# Fitting a nanobody to a Bacteroidales TROVE domain-containing protein

The site considered here, on a TROVE domain-containing protein from Bacteroidales, poses a problem of mixed chemistry. Its helices present leucine, isoleucine and valine close to polar and charged side chains. A binder has to cover greasy surface without stripping water from polar groups for which it offers no partner.

Target sequence: MKNFGSTVSFTRERNADIMRVFRQKLAESQSIRMDDICRQVADSPSSRFWVSAERAAVVISAMEAGRALPCLTKMKQEMFNEIFKRYKQLRLIHPEESLLNLVAVIVNQPAPKFYFTPRTVREFVRRIRKGWYDRAQHSKPNLQNPADSPKNPYGPQ

Starting nanobody: QVQLVESGGGSVQAGGSLRLSCAASGYTPLDVLYGWFRQAPGKEREGVAALSLLSNSTYYADSVKGRFTVSLDNAKNTVYLQMNSLKPEDTALYYCAAGSRRSRDLLRPENYDYWGQGTQVTVSA

Modelled complex:
Amino acid sequence: MKNFGSTVSFTRERNADIMRVFRQKLAESQSIRMDDICRQVADSPSSRFWVSAERAAVVISAMEAGRALPCLTKMKQEMFNEIFKRYKQLRLIHPEESLLNLVAVIVNQPAPKFYFTPRTVREFVRRIRKGWYDRAQHSKPNLQNPADSPKNPYGPQ
Amino acid sequence: QVQLVESGGGSVQAGGSLRLSCAASGYTPLDVLYGWFRQAPGKEREGVAALSLLSNSTYYADSVKGRFTVSLDNAKNTVYLQMNSLKPEDTALYYCAAGSRRSRDLLRPENYDYWGQGTQVTVSA
């Protein structure tokens, strides 16, 4: 089971998962329209939930207590609803297990979709293809024009 | 309805290696244990290796410790058993299993709810 030790590792694995599905859908599709391919990616299962166990634990704890977290997008609400559903199922079997441990198991399970909009997928693909995320060892200037903000640009989510 | 399908079995000479795979489909979030068991002709099924997702730990029978490694690939929903330094005594039908219970002894078959059909491993001298 993989826990990400840095934002770089999380981002690299997420990007690899997105591109795996993108290449698959591009190869299968009769359409070459970028919007159609990115919609198919967004609707496809992902290898895991692309959020950190720690962040998901905060949200699930709030949901269990009946509190809403502010500023969740519709896609993030849908993602956490699925995580919470699985959490309730696991809690019934493991009533004394820590919330963090149960959520850590869940976020590493296959997810029914990426929980990104097609527009967000398109922006990830664009940035990945331009090498935007490969900066760690680049000799090029650090000042880059593209915004660093797809939805959820901060660390493990 | 978890379905488990083993593959990777075969014949190998002593000292050789094999990697067994167990592809799980119909995944349920309740499955937190994965185990490998084996049964030689005329013997009871015995636990070989287990992996607990809750404790993030692996367990091995003494007879295989240091030679076998169990692991999980979450992206492929596939459990592996890497078997190195194989001996004729390792000849058996190997089964993959999944379960939801927490137990102190993860090598007991009673802790597992779903079983594959098995894959044969034969180790010749």
């Amino acid at each position: 089971m993989k826990n990400f030790g840095s934002t770089v590792s999380f981002t690299r694995e997420r990007n690899a998962d997105i591109m795996r599905v993108f290449r698959q859908k591009l190869a299968e599709s009769q359409s070459i329209r970028m919007d159609d391919i990115c919609r198919q990616v967004a609707d496809s299962p992902s290898s895991r939930f692309w959020v950190s166990a720690e962040r998901a634990a905060v949200v699930i704890s709030a949901m269990e207590a009946g509190r809403a977290l502010p500023c969740l997008t519709k896609m993030k609400q849908e993602m956490f609803n699925e995580i919470f559903k699985r959490y309730k199922q696991l809690r019934l079997i493991h009533p004394e297990e820590s919330l963090l441990n149960l959520v850590a198991v869940i976020v590493n399970q296959p997810a029914p979709k990426f929980y990104f909009t097609p527009r967000t997928v398109r922006e990830f693909v664009r940035r990945i293809r331009k090498g935007w995320y490969d900066r760690a060892q680049h000799s090029k200037p650090n000042l880059q024009n593209p915004a660093d903000s797809p939805k959820n640009p901060y660390g493990p989510q | 309805q978890v379905q488990l399908v083993e593959s990777g079995g075969g014949s190998v000479q002593a000292g050789g290696s094999l990697r067994l795979s167990c592809a799980a489909s119909g995944y349920t979030p309740l499955d937190v244990l994965y185990g490998w068991f084996r049964q030689a002709p005329g013997k009871e099924r015995e636990g070989v290796a287990a992996l607990s997702l809750l404790s993030n730990s692996t367990y091995y029978a003494d007879s295989v410790k240091g030679r076998f490694t169990v692991s999980l690939d979450n992206a492929k929903n596939t459990v592996y058993l890497q078997m190195n330094s194989l001996k004729p005594e390792d000849t058996a039908l190997y089964y993959c299993a999944a379960g939801s219970r927490r137990s102190r002894d993860l090598l007991r078959p009673e802790n597992y709810d779903y079983w594959g059909q098995g894959t044969q491993v034969t180790v010749s001298a």

Residues are numbered sequentially along each chain, with no antibody numbering scheme. All structures and outcomes here are computed, and none comes from an assay.

In the starting design, CDR1 sets Y27 against the target's Q109 and P110, P29 against its R86, and L30 against its Q89, L90 and I93. In CDR2, L53 meets the target's M1 and V105, and L54 meets its H94 and E97. CDR3 supplies a backbone hydrogen bond from S100 to target H94 and a salt bridge from R102 to target E97, while framework residue N74 rests on target N108. Each candidate is made from the best design so far and compared with it.

## CDR2 and CDR3 around the target's E97

The first candidate, L53W with L54S and R102H, is predicted to bind less avidly than the starting design. The changes replace both CDR2 leucines that lie against the target, along with the arginine paired with target E97. The variant cannot be placed reliably, so its new contacts are unknown and no single change can be blamed. The starting design stays.

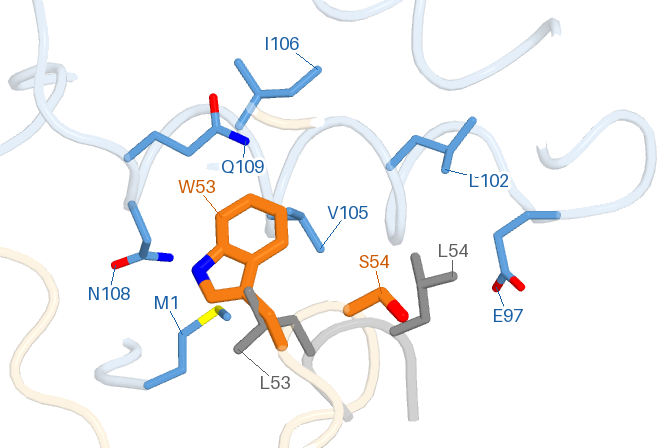
L53W and L54S, laid onto the earlier pose near target M1, E97 and V105, with old side chains gray, new ones orange and target residues blue. Here and below, any dashes link polar atoms that lie close in one sampled model; the discussion ignores those that don't recur across predictions.

Next, S55R with R102H is set against the starting design, and the variant is predicted to bind tighter. The binder's S55 has no steady contact, whereas R55 forms a salt bridge with target E97. H102 gives up the old bridge and only grazes target H94, and the binder's N74 leaves target N108. A plausible reading is that the glutamate is better served from CDR2, although neither change is tested alone. Both are carried forward.

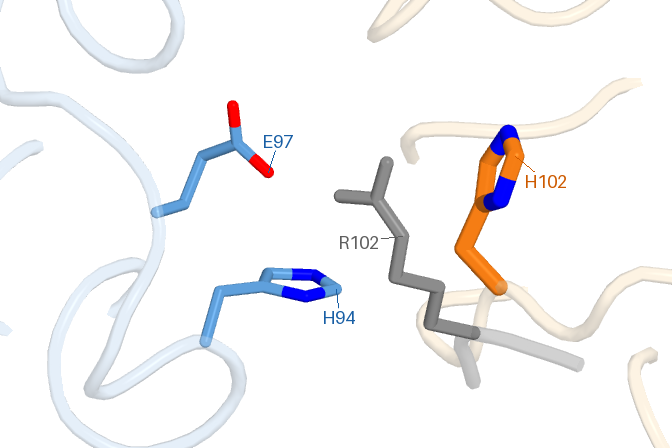
R102H beside the target's H94 and E97.

## Contacts across the three loops

Carrying Y27N, L30M and D31E, the binder is about unchanged in predicted binding. N27 loses the tyrosine's packing on target R86, Q109 and P110 and its hydrogen bond to Q109. M30 covers target Q89, L90 and I93 as leucine does, and E31 drops a faint contact with target V105. This suggests that methionine can stand in for leucine and that the tyrosine's contacts are dispensable here. The changes are not kept.

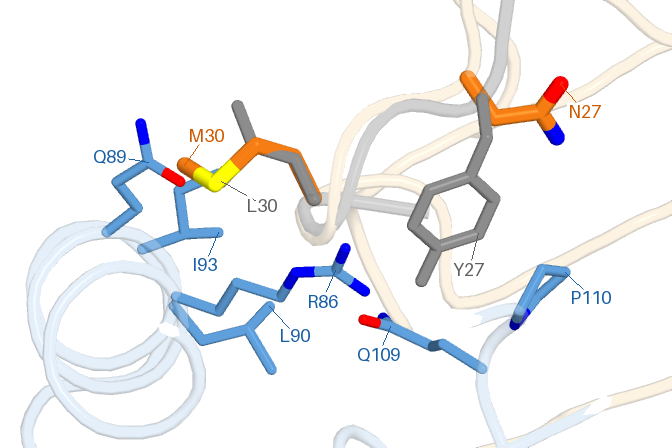
L30M and Y27N with target R86, Q89, L90, I93, Q109 and P110.

The pair L53V and S100N is computed to underperform the best design so far. Beforehand, the binder's L53 brushes target V105 and S100 makes a backbone hydrogen bond to target H94; afterwards, no dependable pose emerges. A larger side chain can disturb a backbone bond by reshaping its loop, but the branched valine could equally be responsible. Both changes are dropped.

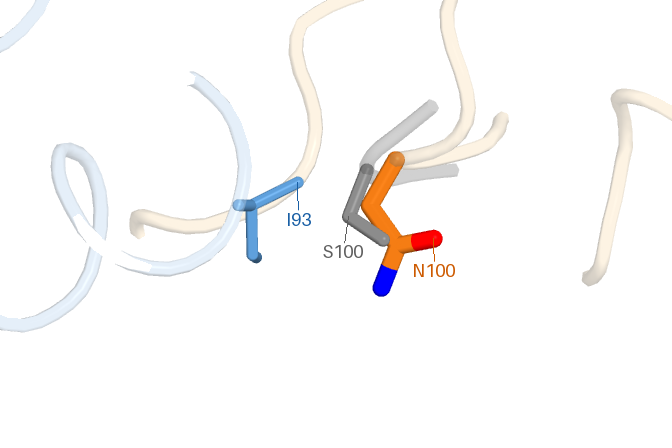
S100N near the target's I93.

A candidate with Y27R, L53M and N111S is expected to bind more avidly than the best design so far. Of the tyrosine's contacts, R27 retains only the one with target P110. M53 lightly reaches target N108 and Q109 as well as V105, and the binder's N74 gains packing on target P110. Binder position 111 has no steady contact before or after. The flexible methionine may fit better, but these contacts do not clearly explain the gain. All three changes are kept.

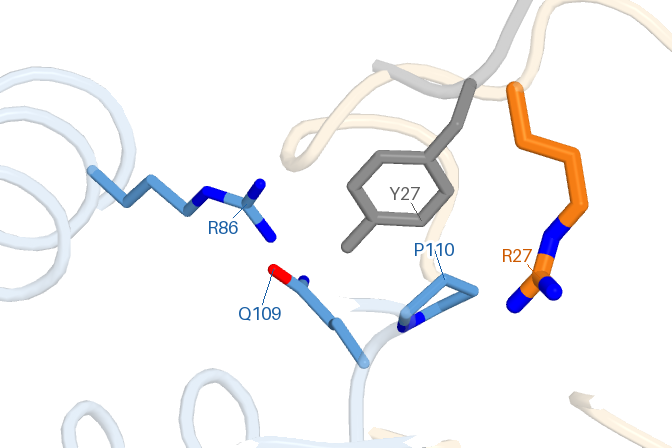
Y27R with the target's R86, Q109 and P110.

## CDR1 against the helix from R86 to I93

With L30D alone, predicted binding is far weaker than for the best design so far. The binder's leucine lies on target Q89, L90 and I93, and the aspartate variant has no trustworthy placement. A carboxylate is costly to take out of water, and this largely hydrophobic patch probably offers nothing in return. Leucine stays.

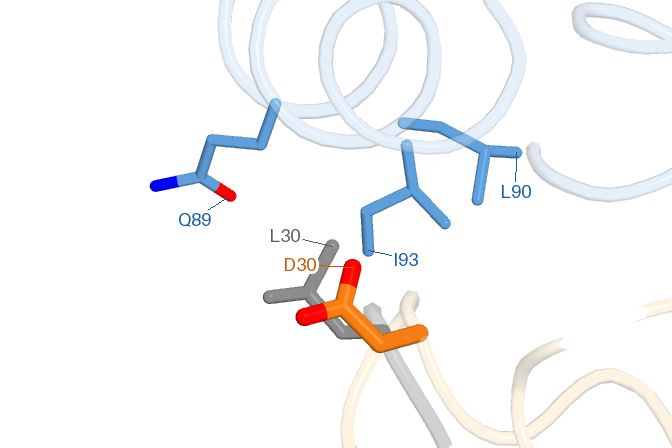
L30D facing the target's Q89, L90 and I93.

Carrying P29Y, the binder is improved in modelled binding. Y29 preserves the proline's packing on target R86 and its backbone hydrogen bond to target Q109, and adds both packing and a hydrogen bond with target Q89. The binder's R27 lets go of target P110. Tyrosine seems suited to these long polar side chains, offering a broad ring to lie against and a hydroxyl to bond with. The change is adopted.

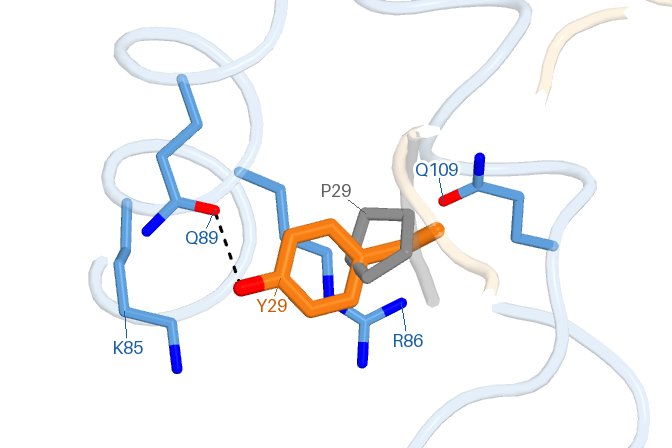
P29Y among the target's K85, R86, Q89 and Q109.

## The CDR2 and CDR1 sides of the site

Together, L54Y and R55S are predicted to fall far short of the best design so far. The binder's L54 now lies against target E97 and V105, while R55 pairs with that same glutamate. The variant's pose is uncertain. Serine cannot replace the salt bridge and tyrosine may crowd the leucine's space, but the effects cannot be separated. Neither change is retained.

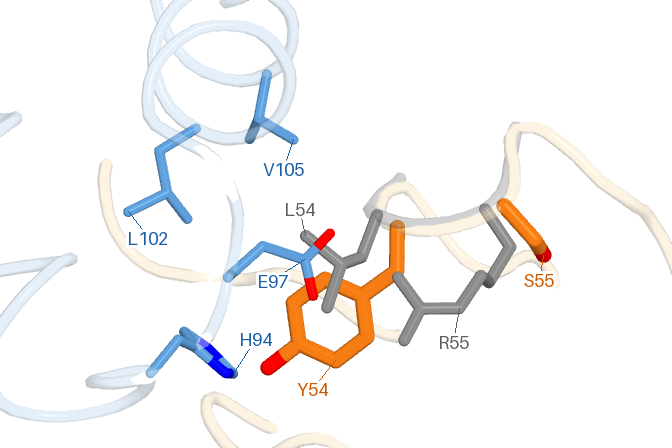
L54Y and R55S, laid onto the earlier pose, with target H94, E97, L102 and V105.

The Y29L variant is expected to bind less avidly than the best design so far. L29 touches target R86 and Q109 and keeps the backbone hydrogen bond, but loses both interactions with target Q89. An aliphatic side chain apparently does only part of the tyrosine's job, so Y29 remains.

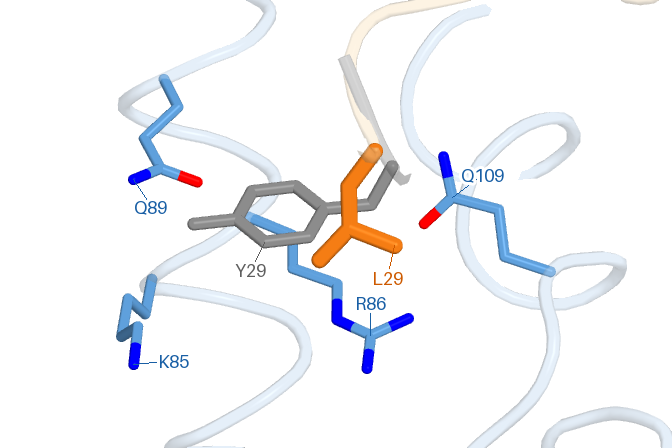
Y29L with the target's K85, R86, Q89 and Q109.

When Y29F, L30G and R55S are combined, computed binding is far weaker, and the candidate is set aside. No clear pose is available, so only the old contacts offer guidance. Phenylalanine lacks the hydroxyl for bonding to target Q89, glycine leaves no side chain to cover target L90 and I93, and serine has no charge for target E97. Any of these losses could contribute.

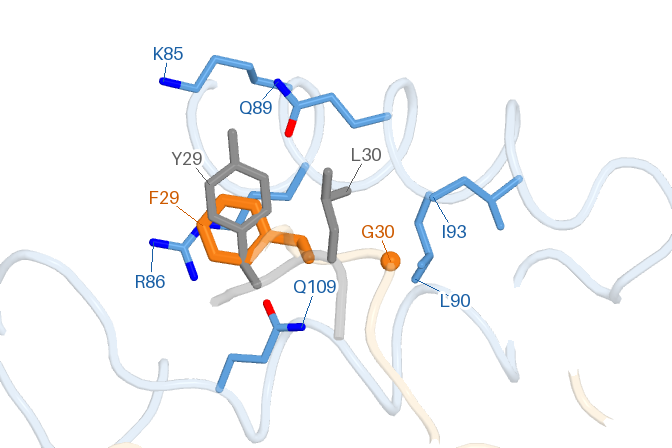
Y29F and L30G near the target's R86, Q89, L90 and I93.

Carrying Y29E, the binder is greatly impaired in predicted binding. The ring that lies against target R86 and Q89 is gone, and the variant cannot be positioned with confidence. Glutamate might look like a natural partner for that arginine, but any attraction apparently fails to make up for the lost packing. Tyrosine is retained.

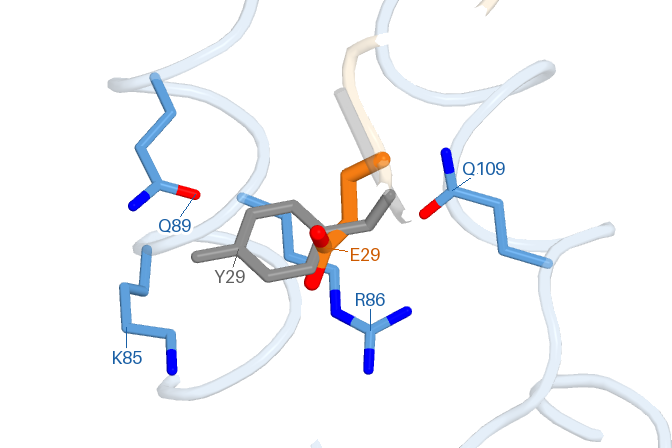
Y29E beside the target's K85, R86, Q89 and Q109.

The single change V32N is modelled to underperform the best design so far by a wide margin. The binder's V32 only skims target L90, H94 and V105, yet the asparagine variant finds no convincing pose. Such light contacts hardly explain so large a loss. Valine may support the shape of CDR1, or occupy a space too hydrophobic for an amide, and it stays.

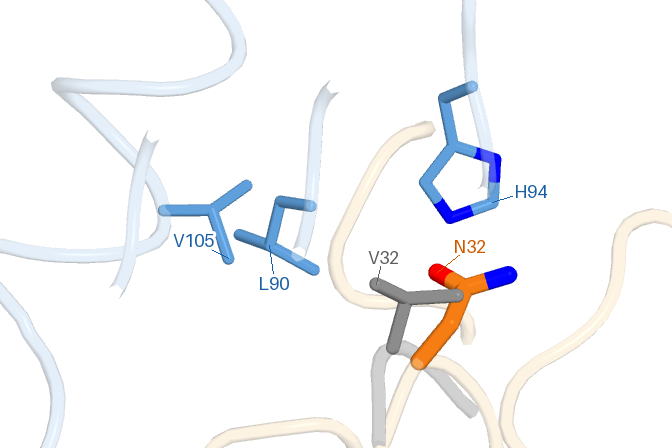
V32N with the target's L90, H94 and V105.

The L54E candidate is predicted to bind far less avidly than the best design so far. Leucine rests against target E97 and V105, and the variant's contacts cannot be assigned. In the old pose, glutamate would sit beside both a like charge and a hydrophobic side chain, which probably accounts for the loss. The change is discarded.

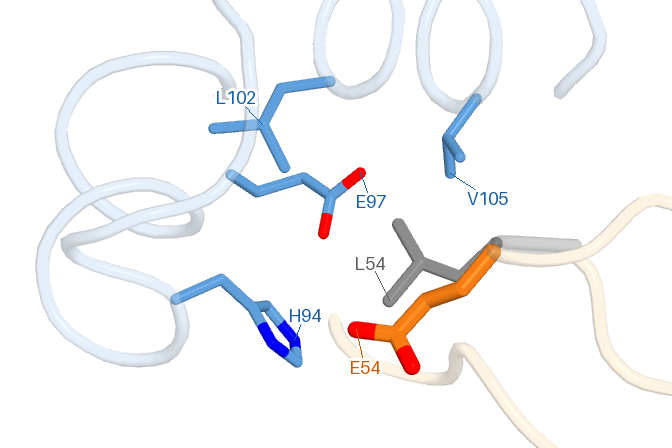
L54E, laid onto the earlier pose, near target H94, E97, L102 and V105.

Y29P and M53L restore two starting residues, and modelled binding is far weaker than for the best design so far. The nanobody takes a different pose. P29 merely grazes target H94, with none of the tyrosine's contacts to target R86, Q89 and Q109. L53 lies on target V105, as methionine does, and also on N108. The earlier gain from P29Y points to the missing tyrosine, though position 53 may contribute. Neither reversal is kept.

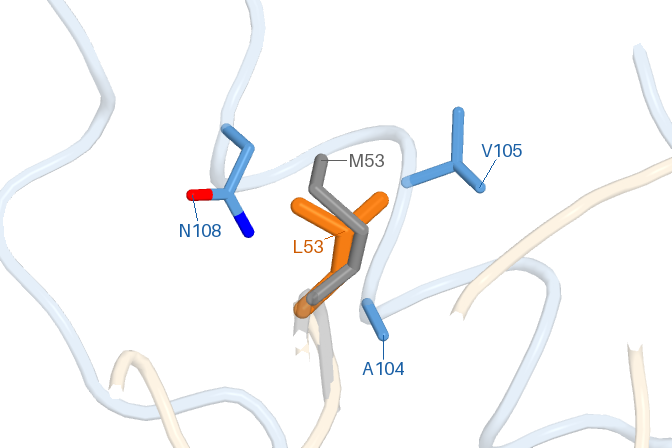
M53L, with the old binder laid onto the new pose, near target A104, V105 and N108.

## CDR1 from position 27 to position 32

With Y29L and L30N, the binder is severely impaired in computed binding, and the pair is dropped. The changes remove the tyrosine bonded to target Q89 and the leucine covering target Q89, L90 and I93, leaving no reliable pose. Y29L alone costs less, so asparagine appears to add to the damage in this setting.

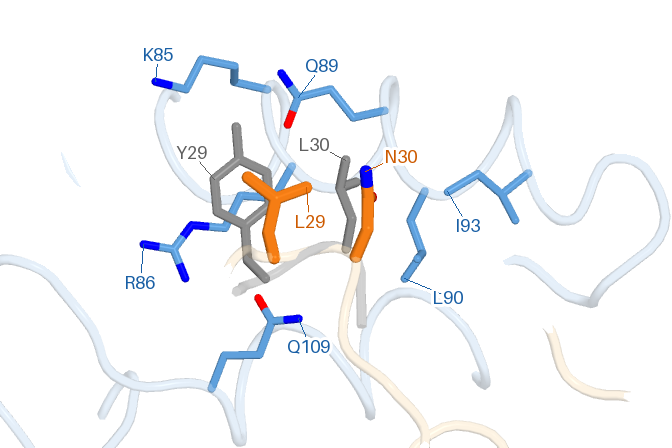
Y29L and L30N with the target's R86, Q89, L90 and I93.

The combination of L30N and D31I is predicted to outperform the best design so far. N30 lies against target L90 and I93 but not Q89, and I31 has no steady contact where aspartate brushes target Q109. The pose shifts: the binder's Y29 leaves target Q89, hydrogen bonds to R86 and settles against Q109. The binder's L54 gains target N101, while its N74 loses a contact with target S47.

Asparagine at position 30 thus fares very differently with different neighbours. Exchanging the adjacent aspartate for isoleucine may let the loop reseat itself, but D31I is never tested alone. Both changes go forward.

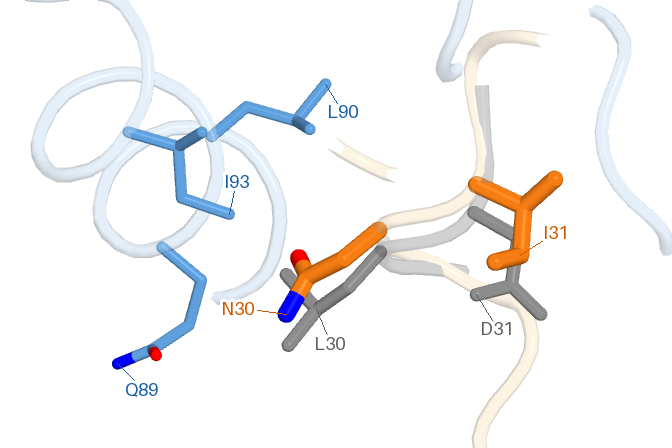
L30N and D31I near the target's Q89, L90 and I93.

A candidate bearing Y29Q and V32E is expected to bind much less avidly than the best design so far. It gives up the ring lying on target R86 and Q109, and puts a charge where valine lightly meets target L90 and H94. Its pose is unresolved, but the result agrees with the earlier losses at both positions. The changes are not carried on.

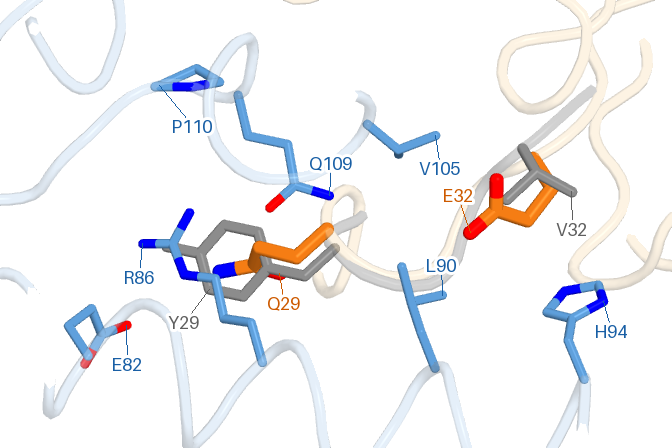
Y29Q and V32E, laid onto the earlier pose, with target R86, L90, H94 and Q109.

For R27Y against the best design so far, the prediction is tighter binding. R27 has no steady contact by this stage, and the restored tyrosine just reaches target Q89. Meanwhile the binder's Y29 loses its hydrogen bond to target R86, and N30 its packing on target L90, so the contacts do not explain the gain. Tyrosine may favor the loop's present shape. The change is kept.

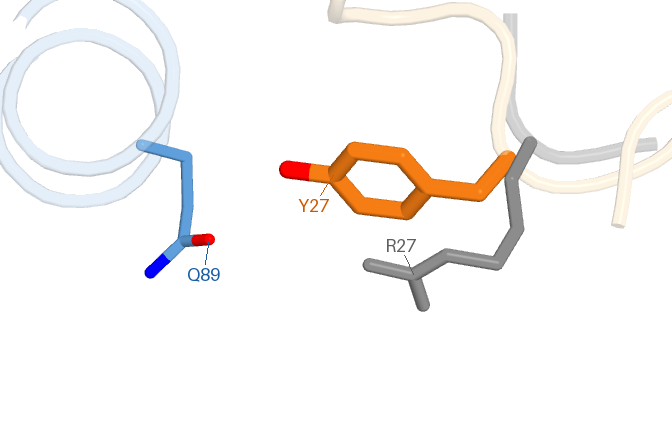
R27Y near the target's Q89.

## The whole interface

The best design overall carries P29Y, L30N, D31I, L53M, S55R, R102H and N111S, with position 27 back at its original tyrosine. It is predicted to bind far better than the starting nanobody, and its interface is modelled with confidence.

Final nanobody: QVQLVESGGGSVQAGGSLRLSCAASGYTYNIVLYGWFRQAPGKEREGVAALSMLRNSTYYADSVKGRFTVSLDNAKNTVYLQMNSLKPEDTALYYCAAGSRHSRDLLRPESYDYWGQGTQVTVSA

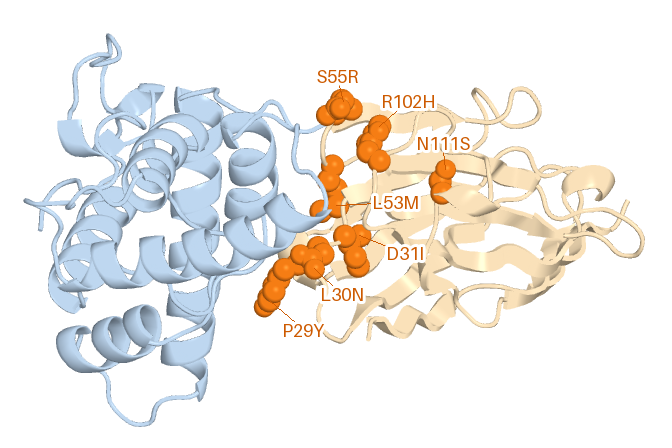
The final complex, with the target pale blue, the binder pale orange and side chains that differ from the start as orange spheres.

In CDR1, the predictions favor tyrosine at binder position 29, lying against target R86 and Q109 with a backbone hydrogen bond to the latter. Position 30 faces target I93 and suits an uncharged side chain: leucine, apparently methionine, or asparagine when accompanied by Y29 and I31. Valine is favored at 32, and tyrosine over arginine at 27 in the final loop, although neither makes much contact.

In CDR2, the predictions favor hydrophobic side chains next to a positive charge. M53 lies on target V105, L54 on target E97, N101 and V105, and R55 forms the salt bridge with target E97. Around these, the binder's N56 meets target M1, its framework residues N74 and A75 meet target N108 and S47, and its S100 keeps the backbone hydrogen bond to target H94.

The clearest things to avoid, by these predictions, are acidic side chains at binder positions 29, 30 and 54 and a polar one at 32, each of which is very costly as a single change. Removing R55 also looks unfavorable, although that evidence comes only from combined changes.